Q: A phenylalanine sits on a loop at this binding site. The target is a secretion system C-terminal sorting domain-containing protein, possibly just one domain of it.

Target sequence: MKKYIHFILTSFITLNLGLASCNKTAEEDKLCTSFTSAPVVKVEGAKTAAVNQTIALIVSFPCFSSCGNFGNYQQTVTGNTTIINVMAKYQGCICTQDVPTRQSIYNFSASQPGIYYLKFLQTANAYLIDTITVQ

Starting helical minibinder: SKERAMIRVEHMLNFIPKMSKNIKRLIRKYQKKLKNKKLSKEKRKEIEERIKKLRKSRRDMLVALFDTILKLLREYGEDTKEVEELYKYYLGN

In silico complex, binder last:
Amino acid sequence: MKKYIHFILTSFITLNLGLASCNKTAEEDKLCTSFTSAPVVKVEGAKTAAVNQTIALIVSFPCFSSCGNFGNYQQTVTGNTTIINVMAKYQGCICTQDVPTRQSIYNFSASQPGIYYLKFLQTANAYLIDTITVQ
Amino acid sequence: SKERAMIRVEHMLNFIPKMSKNIKRLIRKYQKKLKNKKLSKEKRKEIEERIKKLRKSRRDMLVALFDTILKLLREYGEDTKEVEELYKYYLGN
């Protein structure tokens, strides 16, 4: 008799807690996720590379809340010119209102010697240009 | 510099409508759940408190972003009238 009563009470408590938590978190995370272009404010790293050498550049960009972080690069290559857009990912509906500067690695290499232009987007009509000499 | 400040202003102005729209969408989903007359008193109160937190978060973010934009515009002698009208619009809606 006591064994059945204790088991039933334990089951009720566990079921109620699990259902409420899971639904709220998943729905809120989905609705409060967005990607927004972030202006590149600094690029640091080597200005030269050997043919087929990969160099790592440190790309700095601001986010407009604590919920913003690096998302991904979008890039278009035309000859020796690459246009690079940093997409910041904002996750969460409740964020602090600081303006953090985030950093991400951009890896560059080229198989041919030459001068390469990495154009990091700031606005629709403005770039921060990083010039790499490959030899 | 003035160019860097205006770039920040442009990006903040583009972020504000996206952030506001997403939070308002979530609030409307919770308001729709409150129309269920079969909700327990405890569940109804939980949803109402969540809506209050979301409204507060949206307002606090709007205030911080618009105050920063206006500070930058004033620092560099830029016209503030359009941003002040947007500020009133977003806080009223």
């Amino acid at each position: 008799m006591k064994k059945y009563i204790h088991f039933i009470l334990t089951s009720f408590i566990t079921l109620n807690l699990g259902l409420a938590s899971c639904n709220k978190t998943a729905e809120e995370d989905k609705l409060c996720t967005s990607f927004t272009s972030a202006p590149v404010v600094k690029v640091e790293g080597a200005k030269t590379a050997a043919v087929n050498q990969t160099i790592a550049l440190i790309v700095s960009f601001p986010c407009f809340s604590s919920c913003g972080n690096f998302g991904n690069y979008q890039q278009t290559v035309t000859g020796n010119t690459t246009i690079i857009n940093v997409m910041a990912k904002y996750q969460g509906c409740i964020c602090t209102q600081d303006v953090p500067t985030r950093q991400s690695i951009y890896n560059f290499s080229a198989s041919q010697p030459g001068i390469y232009y990495l154009k990091f987007l700031q606005t629709a009509n403005a770039y921060l240009i990083d010039t790499i000499t490959v030899q | 510099s003035k160019e860097r400040a205006m770039i920040r202003v442009e990006h903040m102005l583009n972020f504000i409508p996206k952030m506001s729209k997403n939070i308002k969408r979530l609030i409307r989903k919770y308001q729709k759940k409150l129309k269920n007359k079969k909700l327990s008193k405890e569940k109804r109160k939980e949803i109402e408190e969540r809506i209050k937190k979301l409204r507060k978060s949206r307002r606090d973010m709007l205030v911080a972003l618009f105050d920063t934009i206006l500070k930058l515009l004033r620092e560099y002698g830029e016209d503030t009238k359009e941003v002040e009208e947007l500020y009133k619009y977003y806080l009223g809606n």

How is each mutant judged?

A: Every structure and binding effect here is computed, and none is measured. Each mutant is compared with its parent, the best design so far.

Q: Binder Tyr30 hydrogen-bonds to target Glu28. Would Tyr30His strengthen binding?

A: No, predicted binding stays about the same, so the parent stays. Histidine keeps that bond, which may explain the tie, and binder Lys18 gains one to the target's Phe35 backbone.

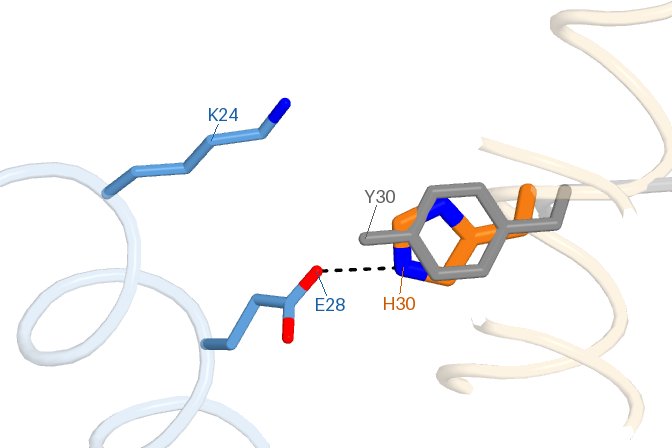
Tyr30His near target Lys24 and Glu28, with the old side chain gray, the new one orange and target residues blue. Throughout, dashed lines are the polar contacts of just the one model drawn; some don't hold up in repeat predictions, and the text doesn't count them.

Q: Binder Asn22 grazes target Leu31, Thr33 and Ser34. Does Asn22Trp tighten or loosen binding?

A: It loosens it, by the look of the prediction. No reliable binding arrangement emerges; perhaps the indole is too bulky here.

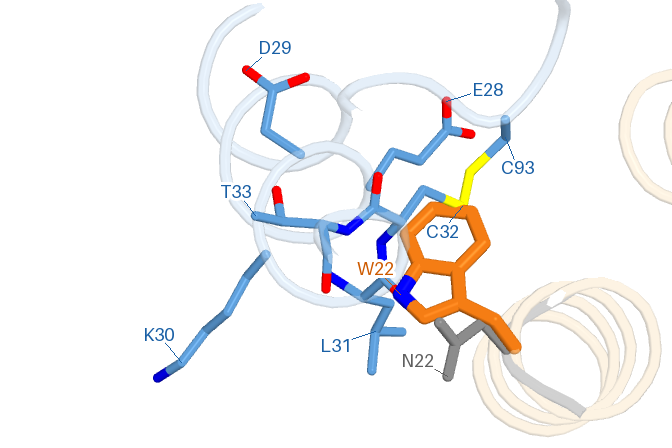
Asn22Trp overlaid on the parent's pose, near target Leu31, Cys32 and Thr33.

Q: Binder Met12 rests against target Phe64, that loop phenylalanine. Is Met12Phe a stronger binder or a weaker one?

A: A weaker one, as modelled, with its placement uncertain. A rigid ring may fit less well than a flexible chain.

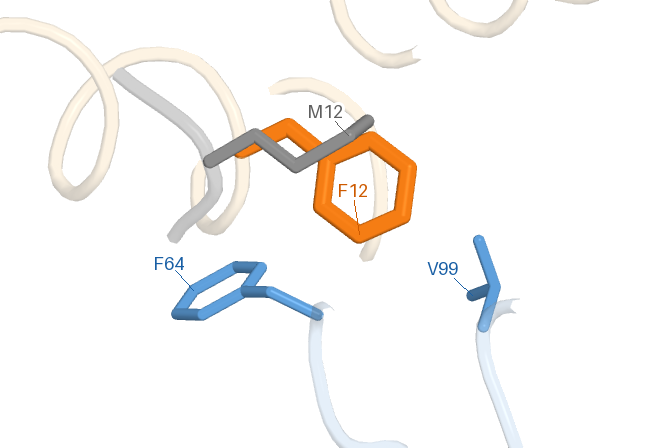
Met12Phe beside target Phe64 and Val99.

Q: Binder Arg50 forms a salt bridge with target Glu28. Would Arg50Met bind more strongly?

A: No, binding is predicted to weaken, and the docking becomes doubtful. Methionine cannot pair charges, which probably matters.

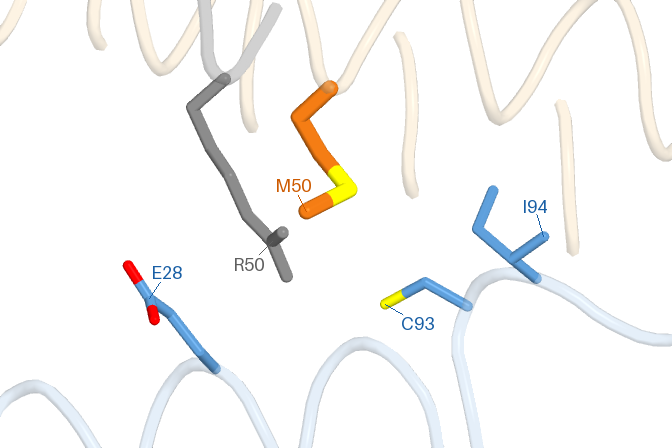
Arg50Met with target Glu28, Cys93 and Ile94.

Q: Binder Met12 touches target Phe64, while binder Leu26 touches target Glu28, Leu31 and Cys93. With Met12Lys and Leu26Glu, is binding tightened or loosened?

A: Loosened, in the prediction. The complex is too uncertain to read, and neither substitution can be blamed alone.

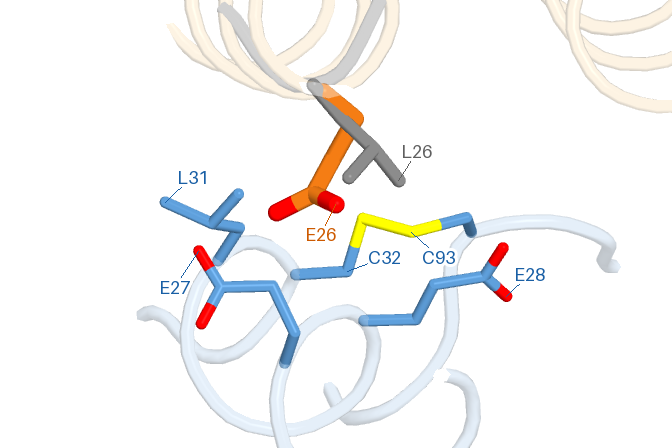
Leu26Glu overlaid on the parent's pose, near target Glu28, Leu31 and Cys93.

Q: In the second helix, binder Glu46 pairs with target Lys24, and binder Ser57 hydrogen-bonds to the target's Cys93 backbone and touches its Ile94. Is Glu46Arg with Ser57Gln stronger or weaker?

A: Weaker, as computed, with no trustworthy arrangement. Arginine might repel the lysine, or glutamine might crowd the loop.

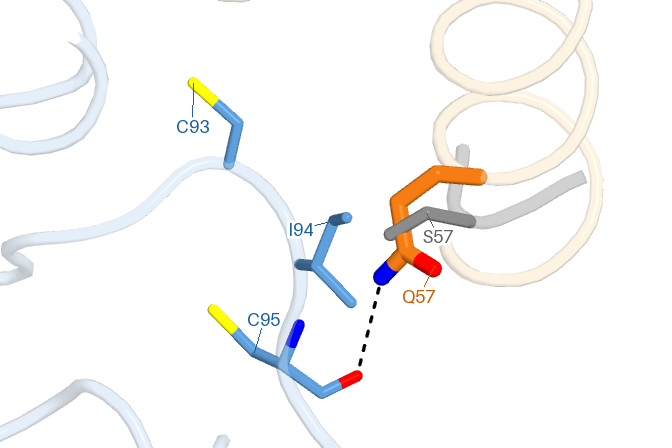
Ser57Gln beside target Cys93, Ile94 and Cys95.

Q: Binder Met19 has no lasting target contact. Would Met19Gln strengthen binding?

A: Yes, predicted binding is far stronger, and this mutant becomes the parent. Glutamine hydrogen-bonds to the target's Gly92 backbone, plausibly anchoring the first helix with a donor that methionine lacks. Binder Lys18 also engages target Ser34 and Phe35, and binder Asn22 meets target Cys32.

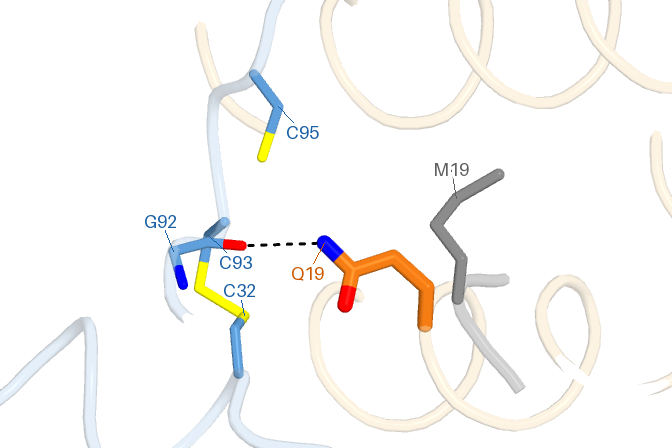
Met19Gln near target Cys32, Gly92 and Cys93.

Q: Binder Phe15 lies against target Phe64 and Tyr90, and binder Asn22 against target Cys32. Do Phe15Thr and Asn22Ile together tighten or loosen binding?

A: They loosen it greatly in the model. Isoleucine still meets target Cys32, but threonine loses target Tyr90, the binder shifts, and its His11 sheds contacts. Losing the aromatic ring may be costly, though the pair hides each substitution's share.

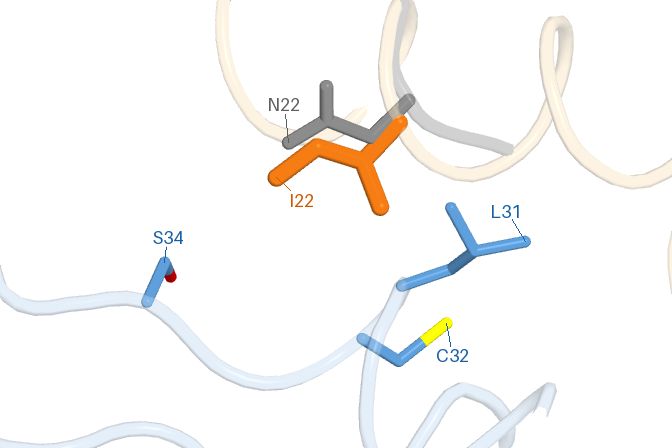
Asn22Ile near target Leu31, Cys32 and Ser34, with the parent overlaid on the new pose.

Q: Binder Leu26 still touches target Glu28, Leu31 and Cys93. Is Leu26Glu alone stronger or weaker?

A: Weaker, by prediction. The binder moves, and both its Glu26 and Tyr30 are out of touch with target Glu28, possibly through repulsion between the glutamates.

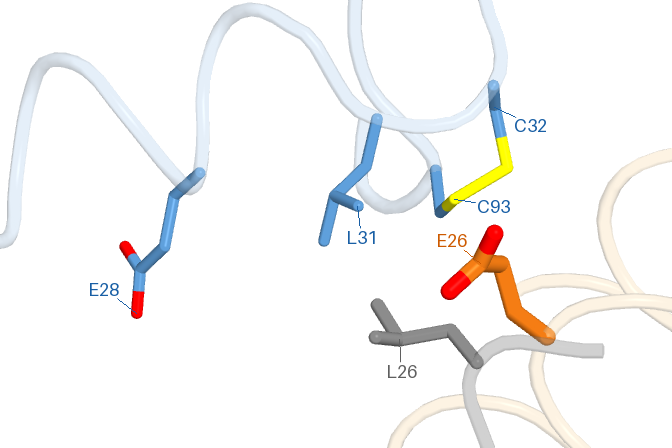
Leu26Glu among target Glu28, Leu31 and Cys93.

Q: Binder His11 hydrogen-bonds to the backbone of target Ser37 and Gln122 and lies along target Ser37 to Pro39. Binder Leu65 just brushes target Phe64 and Gln97. Would His11Gly with Leu65Asn bind more strongly?

A: Yes, it is expected to, and both carry forward. Glycine gives up the histidine's bonds, but binder Asn65 hydrogen-bonds to target Gln97, and binder Glu10 to the target's Ala124 backbone. Extra room, the new amide or both could be responsible.

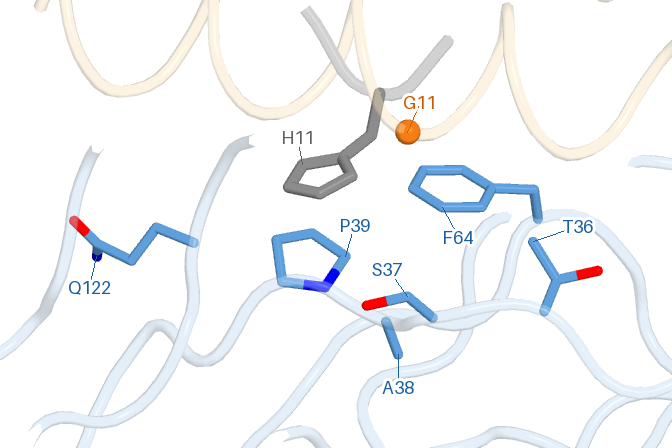
His11Gly near target Ser37, Pro39, Phe64 and Gln122.

Q: Binder Gln19 bonds to target Gly92, and binder Lys29 leans on target Leu31. With Gln19Arg and Lys29Arg, is binding tightened or loosened?

A: Loosened, as modelled, although binder Arg19 bonds to the backbone of target Gly92 and Cys93 and binder Arg29 pairs with target Glu27. Contacts lost by binder Asn22, Leu54 and Asn65 may outweigh those gains.

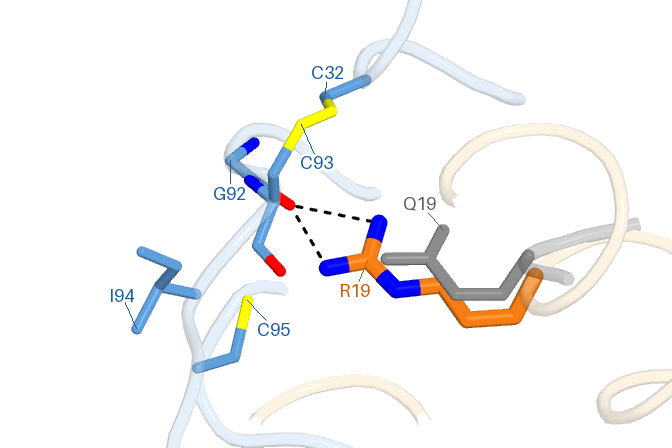
Gln19Arg beside target Gly92, Cys93 and Ile94.

Q: Binder Met12 still rests on target Phe64. Is Met12Lys alone stronger or weaker than the parent?

A: Stronger, as computed, and it becomes the parent. Lysine keeps that contact, and binder Lys18 regains a lapsed contact with target Ser34. A flexible chain with a positive tip may suit the aromatic ring.

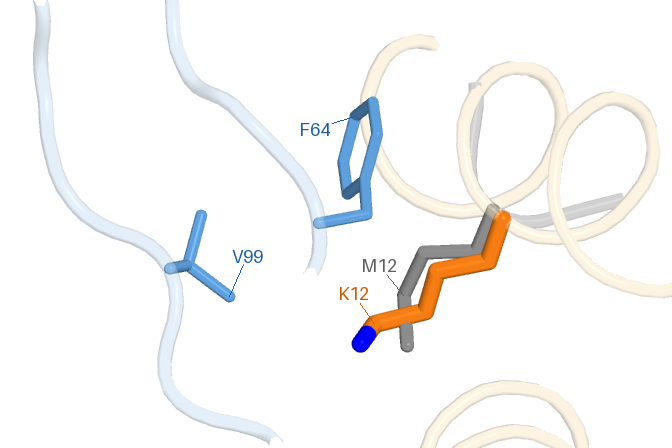
Met12Lys beside target Phe64 and Val99.

Q: In this parent, binder Leu26 touches target Glu28 and Cys93. Would Leu26Glu strengthen binding now?

A: No, predicted binding is about level, so leucine stays. Glutamate touches target Leu31 and Cys93, and binder Tyr30 again loses its bond to target Glu28. The contacts don't explain why this parent tolerates it.

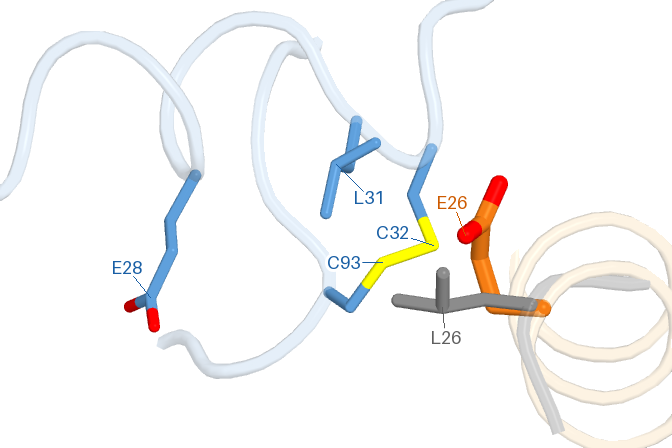
Leu26Glu with target Glu28, Leu31 and Cys93.

Q: Binder Asn22 touches target Cys32 and bonds to the target's Thr33 backbone, while binder Asn65 bonds to target Gln97. Do Asn22Leu and Asn65Leu together tighten or loosen binding?

A: They loosen it, going by the prediction. Binder Leu22 sits against target Cys32 and Ser34, while binder Leu65 hardly reaches the target. Losing the amide hydrogen bonds is a likely cause, though neither position is isolated.

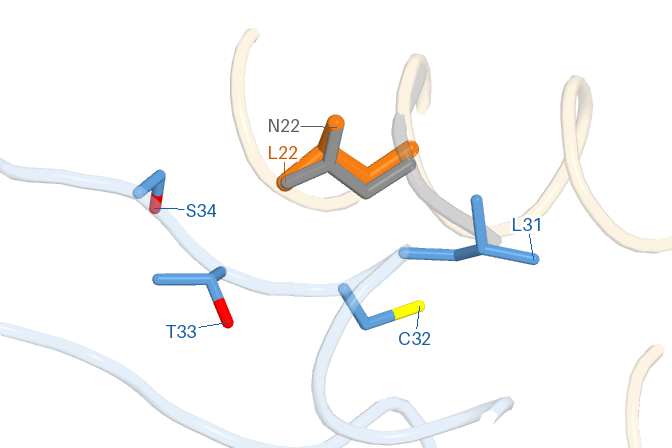
Asn22Leu near target Cys32, Thr33 and Ser34.

Q: Binder Leu91, in the third helix, makes no persistent target contact. Is Leu91Gln stronger or weaker?

A: Neither; it is predicted to bind equivalently and is not kept. Glutamine also stays clear of the target, which probably explains the tie, although binder Asn22 loses its bond to target Thr33.

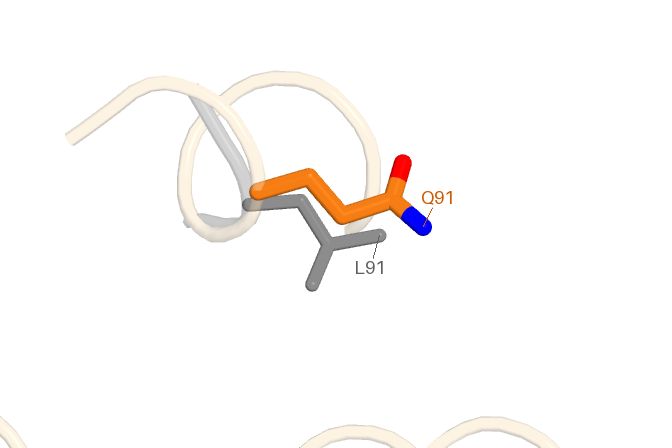
Leu91Gln, with no target residue close enough to draw.

Q: Binder Gly11 only skims target Phe64. Would Gly11Asn strengthen binding?

A: No, computed binding weakens sharply. Asparagine presses against that ring, while binder Glu10, Phe15 and Asn22 lose contacts with target Ala124, Ser65 and Thr33, respectively. In this parent, a side chain here may keep the helix from settling.

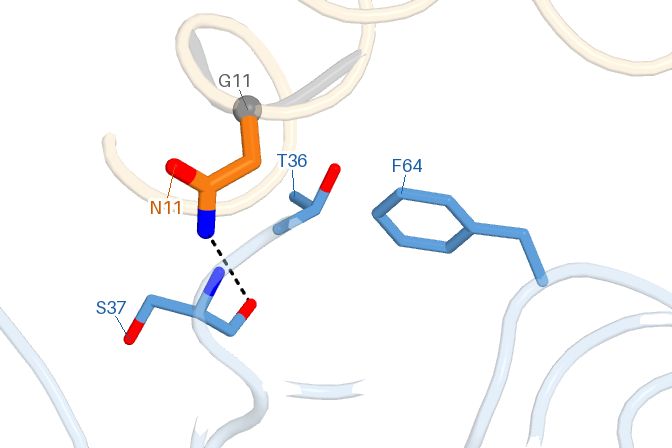
Gly11Asn near target Thr36, Ser37 and Phe64, with the parent overlaid on the new pose.

Q: Binder Glu10 touches target Thr123 and bonds to the target's Ala124 backbone. With Glu10Arg, is binding tightened or loosened?

A: Loosened, by the look of the model. Arginine still touches target Thr123 but loses the backbone bond, probably because it cannot replace glutamate as an acceptor.

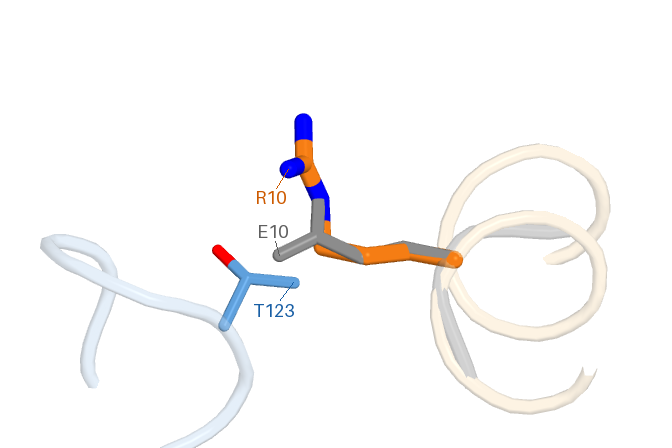
Glu10Arg beside target Thr123, with the parent overlaid on the new pose.

Q: Binder Glu46 forms a salt bridge with target Lys24. Is Glu46Tyr stronger or weaker?

A: Neither, as predicted, so the parent stays. Tyrosine lies against that lysine, and binder Lys33 pairs with target Glu27, perhaps offsetting the lost bridge.

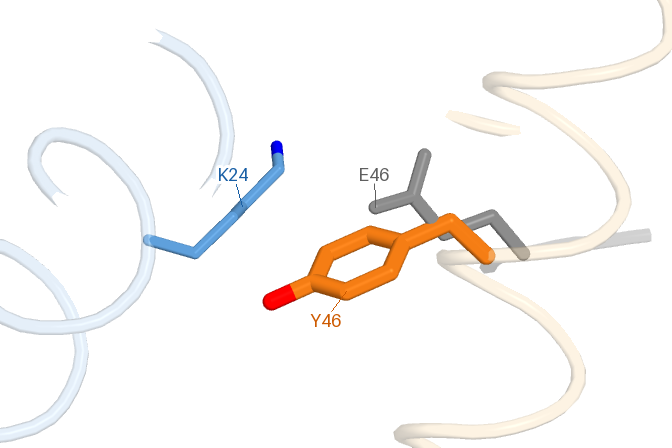
Glu46Tyr beside target Lys24.

Q: Which design is best overall?

A: The one carrying His11Gly, Met12Lys, Met19Gln and Leu65Asn, predicted to bind far better than the start.

Final sequence: SKERAMIRVEGKLNFIPKQSKNIKRLIRKYQKKLKNKKLSKEKRKEIEERIKKLRKSRRDMLVANFDTILKLLREYGEDTKEVEELYKYYLGN

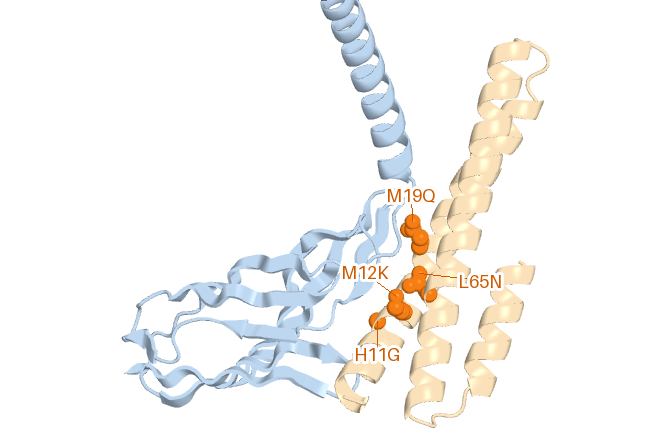
The final complex, with the target pale blue, the binder pale orange and the side chains that differ from the start as orange spheres.

Q: What does this target want from a binder?

A: The predictions favor a first helix whose polar side chains reach the target's backbone: above all binder Gln19 to target Gly92, along with binder Glu10 to target Ala124 and binder Asn22 to target Thr33. Around target Phe64, they favor a binder with tiny Gly11, flexible Lys12 and probably aromatic Phe15. On the second helix, they favor a positive Arg50 facing target Glu28 and, less certainly, small polar Ser57 and Asn65 bonding to target Cys93 and Gln97.

They disfavor phenylalanine at binder position 12, tryptophan at 22, asparagine at 11 and arginine at 10, while glutamate at 26 is neutral at best. Positions 46 and 91 appear more forgiving.